Scientist: The target is a carrier domain-containing protein from Gammaproteobacteria: MTDYQEYLDFLYSALAFQNKKQLVLSEDTALVADMGLSSLEVMEFIEKIEDHFDISIPLNILPDVNTIGDLAKKVRELNL

The starting design is a 72-residue minibinder: SKISKEEVQKIRREMKKSLRKIFREMEDIVMKKSEKGEGAAEKRERFDEAMNYRIDMLAEAEEFLERLAEEN

Predicted starting complex, target first:
Amino acid sequence: MTDYQEYLDFLYSALAFQNKKQLVLSEDTALVADMGLSSLEVMEFIEKIEDHFDISIPLNILPDVNTIGDLAKKVRELNL
Amino acid sequence: SKISKEEVQKIRREMKKSLRKIFREMEDIVMKKSEKGEGAAEKRERFDEAMNYRIDMLAEAEEFLERLAEEN
Repeated sequence: MTDYQEYLDFLYSALAFQNKKQLVLSEDTALVADMGLSSLEVMEFIEKIEDHFDISIPLNILPDVNTIGDLAKKVRELNL
Repeated sequence: SKISKEEVQKIRREMKKSLRKIFREMEDIVMKKSEKGEGAAEKRERFDEAMNYRIDMLAEAEEFLERLAEEN
């Protein structure tokens, strides 16, 4: 499929609509602490990822996911 | 087996989409009524807490489905 950077680039594009603060996104950007996403917005983001890669992301990993990079790594593992 | 991994993944995605759709409709109603009323921030916090509780419940349901698929 794609290299790690390509996963990051997709996640950045999928978050564009929810990037209300117009932050320069990086793998270290926190979804809640930096971007201020609500639980519903996180679920909407998850849905976009699942639809794009045709995967299902286990919700029990969410406590371990803080940043965009954290999620990108999990998505790559699920899509292998 | 009677339940395949593919079927479990489909059910998990449908359950998530259903939960998101329900909560989006609820958020629209709550935020519309709270936009000009007192306590809007408190209502958003309560709504987010309710959503998190349901996400936790769904995570448990996903784990149960995974165990059923492994047993078959």

How does it sit?

Colleague: All structures and binding outcomes here are computed, not measured. The binder's first helix faces the target's acidic E44, E47, E50, D51 and D54. Its second helix lies across target S39, L40, M43, L59 and N60.

Scientist: Each round mutates the incumbent, the best binder so far, and is judged against it. Tell me if K17→D compromises binding.

Colleague: Yes, predicted binding is compromised. K17, on the first helix, rests against target E47 and forms a salt bridge with D51. The mutant has no reliable pose, but aspartate probably repels those acids.

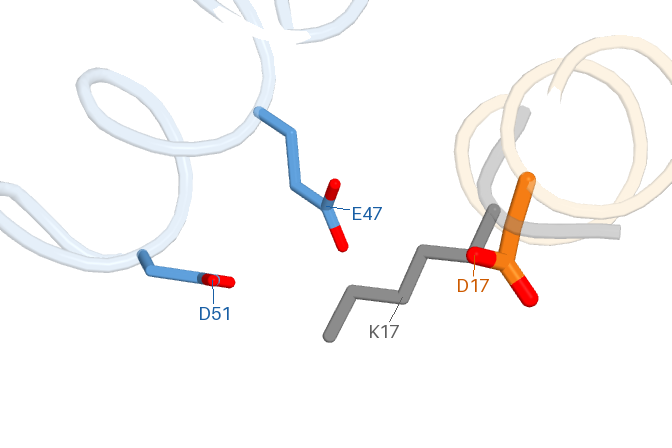
K17→D beside target E47 and D51, with the old side chain gray, the new one orange and target residues blue. The close-ups each come from a single predicted structure, whose polar contacts are dashed; the text counts only contacts that most of the models share.

Scientist: Give me a call on R20→H: keep, cut, or indifferent?

Colleague: Cut; modelled binding worsens. One turn along, R20 touches target E44 and pairs with E47. Histidine's placement is uncertain, but a short, mostly neutral ring may replace neither arginine's charge nor its packing.

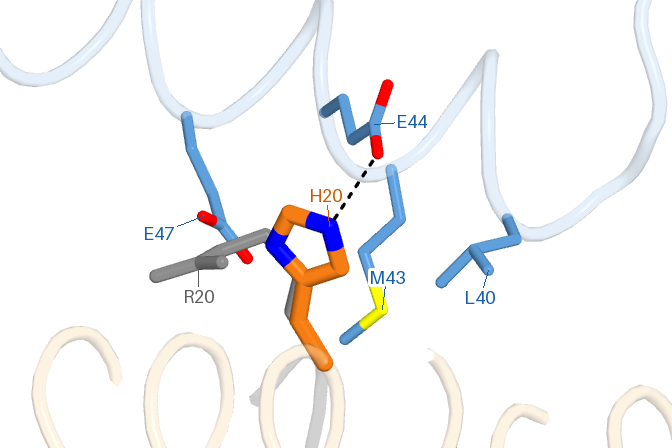
R20→H with target L40, M43, E44 and E47.

Scientist: Say we put R13→Y into the binder. Gain, loss, or no real change?

Colleague: A predicted loss. First-helix R13 bridges to target D51 and D54 while leaning on E50 and S56. No dependable pose emerges with tyrosine, plausibly because it cannot form those salt bridges.

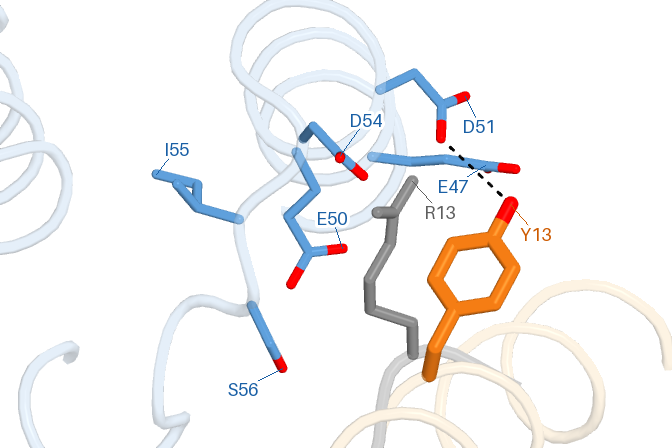
R13→Y with target E50, D51, D54 and S56.

Scientist: Is this binder improved by R20→M?

Colleague: It appears not; predicted binding hardly changes, so the starting design stays. Methionine gives up the bridge to target E47 but fits against L40, M43 and E44. Binder K17 and R24 now pair with E47, which may compensate.

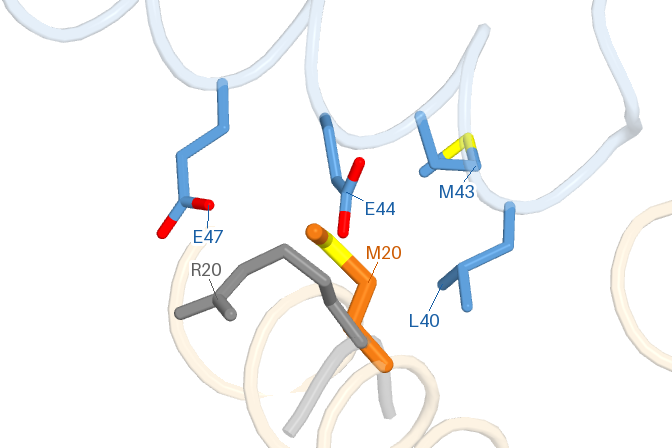
R20→M with target L40, M43, E44 and E47.

Scientist: Would dropping D48→E mean missing a better binder?

Colleague: Yes, it is predicted to bind better and becomes the incumbent. D48, on the second helix, hydrogen-bonds to the backbone and side chain of target S39. Glutamate keeps both bonds and also nestles against S39, probably thanks to its extra methylene. Binder R12 also gains a hydrogen bond to target S56.

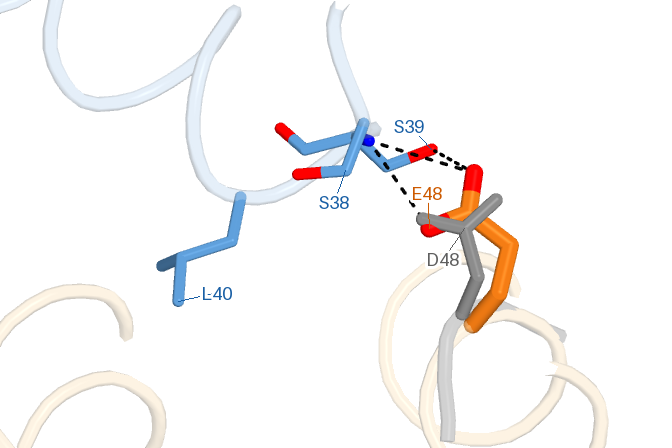
D48→E with target S38, S39 and L40.

Scientist: Would E48→M likely compromise the binder's hold?

Colleague: Yes, the computed hold is far weaker, with no trustworthy pose. Methionine has similar reach but no carboxylate, suggesting that the hydrogen bonds to target S39 matter more than length alone.

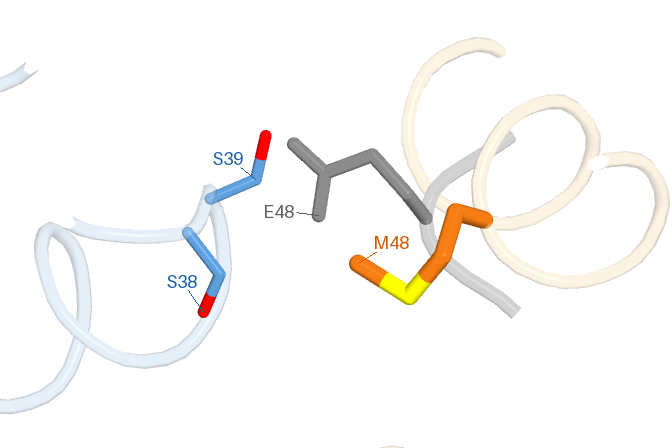
E48→M with target S38 and S39.

Scientist: Tell me if R20→Y/F23→Y/E62→F compromises binding.

Colleague: Yes, severely, in the prediction. In the incumbent, R20 pairs with target E47, first-helix F23 grazes target L40, and second-helix E62 hydrogen-bonds to the backbone of target L59. The mutant cannot be placed reliably. Lost polar bonds or aromatic crowding could be responsible, but no single mutation can be blamed.

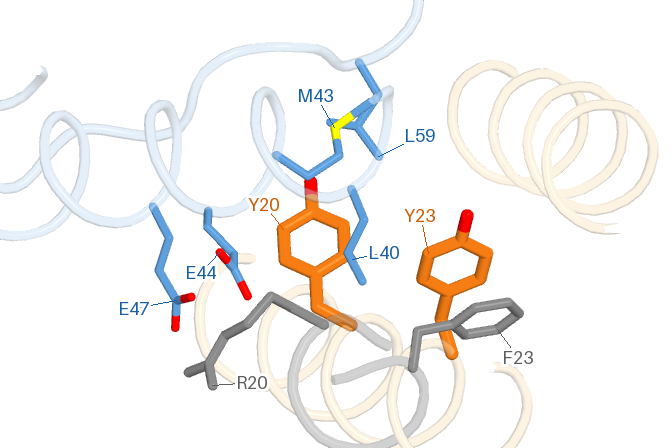
R20→Y/F23→Y with target L40, M43, E44, E47 and L59.

Scientist: Your call on E48→L: keep, cut, or indifferent?

Colleague: Cut; predicted binding falls sharply and the pose is unresolved. Leucine's side chain cannot accept hydrogen bonds from target S39. Together with methionine, it suggests that hydrophobic packing is a poor substitute here.

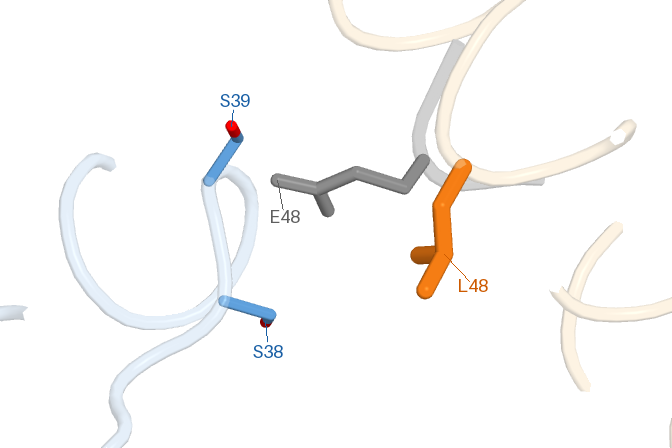
E48→L with target S38 and S39.

Scientist: Say we introduce M51→Q. Gain, loss, or no real change?

Colleague: A large predicted loss. M51, on the second helix, sits against target S39, L40 and M43. Glutamine gives no convincing pose, perhaps because burying a polar amide in that largely greasy patch is costly.

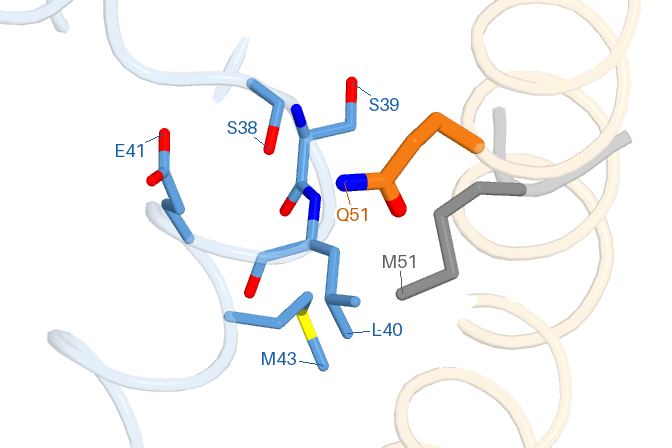
M51→Q laid onto the earlier design's pose, with target S39, L40 and M43.

Scientist: Is the binder improved by Q9→M/K17→Y/A59→F?

Colleague: It appears not; modelled binding is far worse. First-helix Q9 touches target S56, K17 pairs with target D51, and second-helix A59 fits against target L59 and N60. The new contacts are uncertain. Tyrosine removes a charge and phenylalanine may be too bulky, but the three effects cannot be separated.

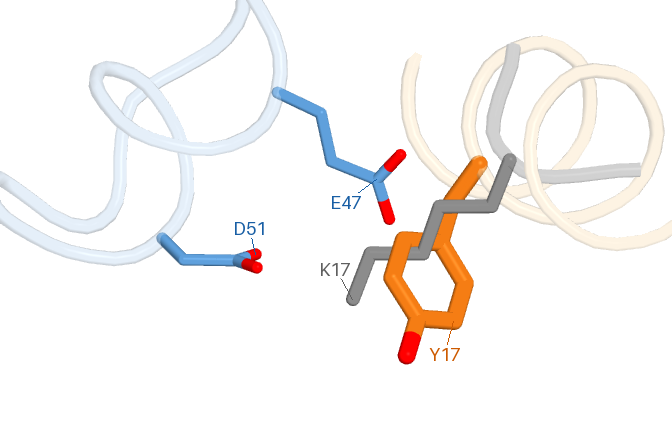
K17→Y with target E47 and D51.

Scientist: If I drop R20→I, do I miss a better binder?

Colleague: Yes, predicted binding improves, and I20 joins E48 in the incumbent. Arginine touches target E44 and bridges to E47, whereas isoleucine lies against M43, E44 and E47. Binder K17 picks up the E47 bridge, and F23 settles onto target L40. Since methionine only breaks even in its earlier round, isoleucine's compact, branched shape may matter beyond its hydrophobicity.

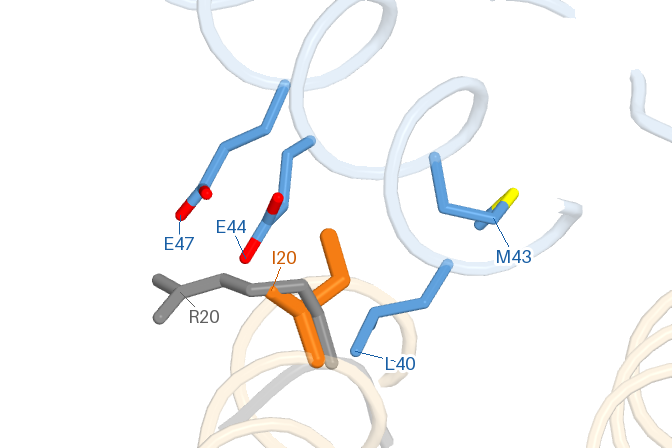
R20→I with target L40, M43, E44 and E47.

Scientist: Would R12→S likely compromise the hold?

Colleague: Unlikely; the predicted hold tightens greatly, so S12 is carried forward. First-helix R12 hydrogen-bonds to target S56 and the I57 backbone and touches P58, while serine merely brushes S56. The contacts don't explain this gain.

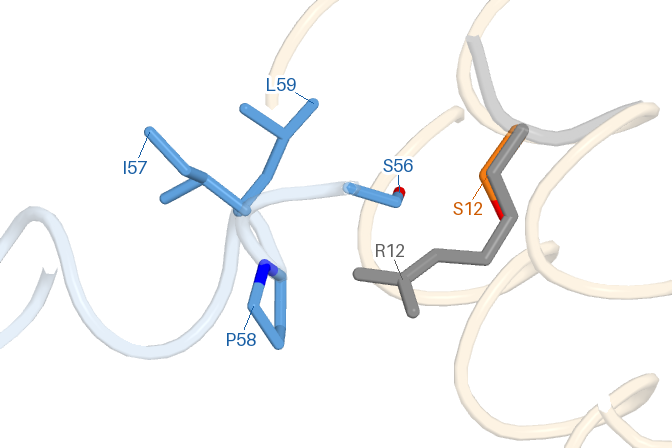
R12→S with target S56, I57, P58 and L59.

Scientist: Tell me if R13→Q/M51→I/E62→I compromises binding.

Colleague: Yes, binding is expected to weaken. Q13 keeps a hydrogen bond to the target's I55 backbone but loses the D51 and D54 bridges. I51 retains target L40 but not S39 or M43, and I62 loses the backbone bond to target L59. Binder Q9 and I20 gain contacts, apparently without offsetting the combined losses.

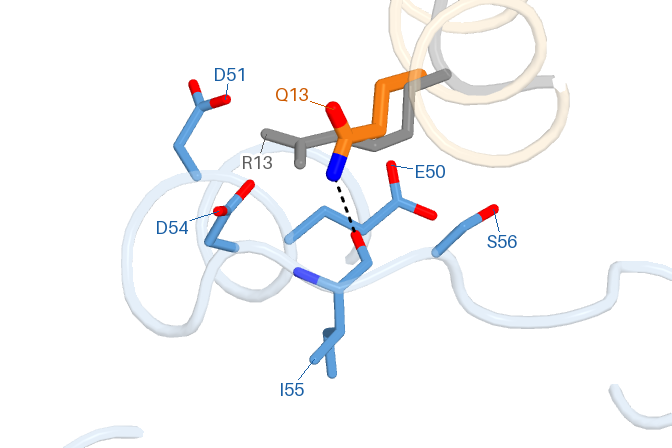
R13→Q with target E50, D51, D54, I55 and S56.

Scientist: Give me a call on D28→K: keep, cut, or indifferent?

Colleague: Indifferent; computed binding is flat, and D28 stays. Neither side chain at this first-helix position makes lasting contact with the target, which probably explains why reversing the charge matters little.

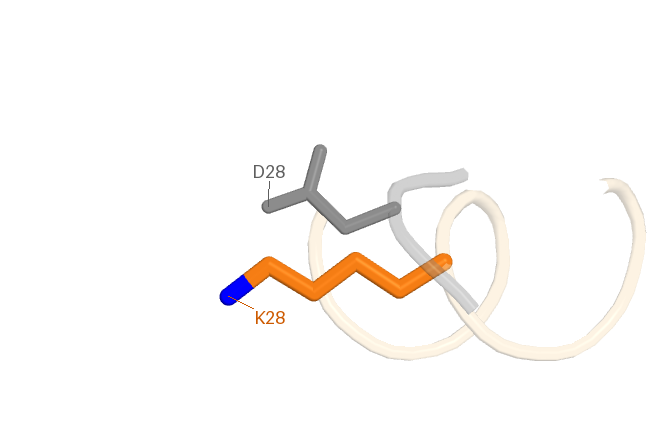
D28→K, with no target residue close enough to draw.

Scientist: Say we build in I20→V/F23→W/R24→M. Gain, loss, or no real change?

Colleague: A predicted loss. Along the first helix, V20 keeps target M43 but loses E44 and E47, while W23 touches target L40 as phenylalanine does. M24 contacts target L40 and E44 but lacks arginine's salt bridge to E44. Reduced packing and lost charge could both contribute, though neither is isolated.

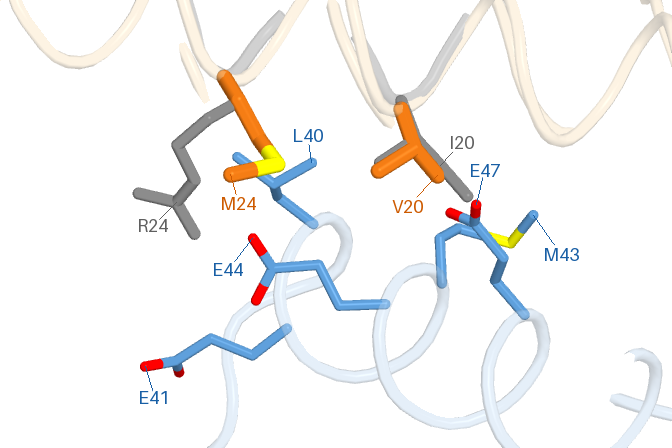
I20→V/R24→M with target L40, M43, E44 and E47.

Scientist: Is the binder improved by K2→F/E27→K/A50→Y?

Colleague: It appears so; predicted binding strengthens, and all three enter the incumbent. First-helix K27 rests on target L40, which glutamate only skims. Binder positions 2, in a loop, and 50, on the second helix, have no persistent target contact before or after. Binder R24 and A59 gain packing against target E44 and N60 respectively, while M51 loses target M43. Lysine may suit this acidic target, but the credit belongs to the set.

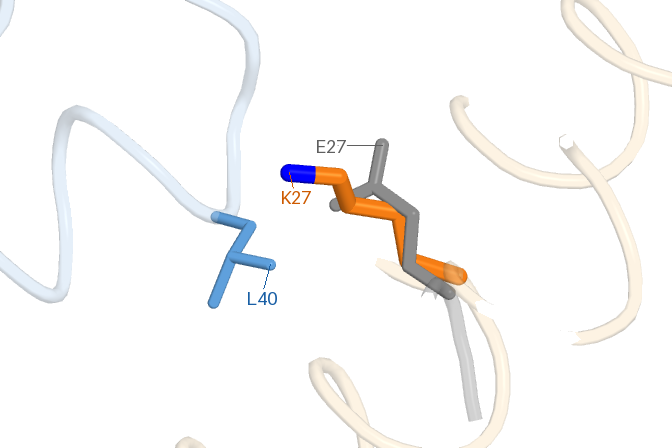
E27→K with target L40.

Scientist: Would dropping K16→Y mean missing a better binder?

Colleague: No, drop it; predicted binding declines steeply. First-helix K16 lies against target M43 and L59, pairs with E50, and hydrogen-bonds to S56 and the I57 backbone. Tyrosine yields no reliable pose; its ring probably cannot mimic a slender chain with a charged tip.

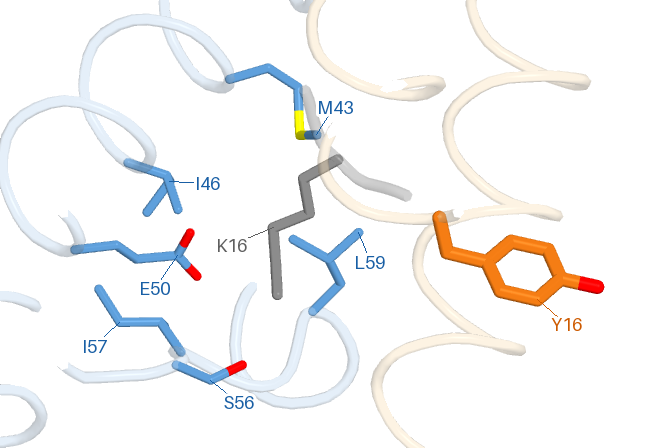
K16→Y laid onto the earlier design's pose, with target M43, E50, S56, I57 and L59.

Scientist: Which design comes out best overall?

Colleague: The one carrying K2→F/R12→S/R20→I/E27→K/D48→E/A50→Y. It has a confidently modelled interface and is predicted to bind far better than the start.

Its sequence is: SFISKEEVQKISREMKKSLIKIFREMKDIVMKKSEKGEGAAEKRERFEEYMNYRIDMLAEAEEFLERLAEEN

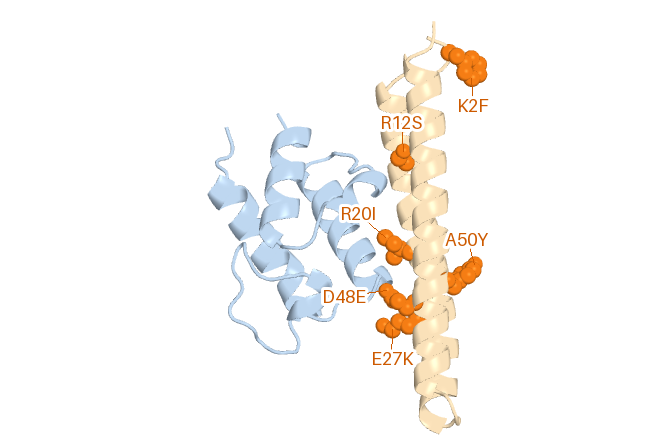
The final complex, with the target pale blue, the binder pale orange and side chains that differ from the start as orange spheres.

Scientist: So what does this target want from a binder?

Colleague: The predictions favor positive side chains along the first helix: R13 for target D51 and D54, K16 for target E50 and the nearby loop, and K17 for target E47 and D51. They favor hydrophobic packing around target L40 and M43, notably from binder I20 and M51, and glutamate at binder position 48 to hydrogen-bond with target S39. Binder R24 and E62 also look useful, though they change only in combinations. Serine is strongly preferred to arginine at binder position 12, so more contacts aren't always better.

They disfavor removing the positive charges at binder positions 13, 16 and 17, and placing histidine at 20, glutamine at 51 or a hydrophobic side chain at 48.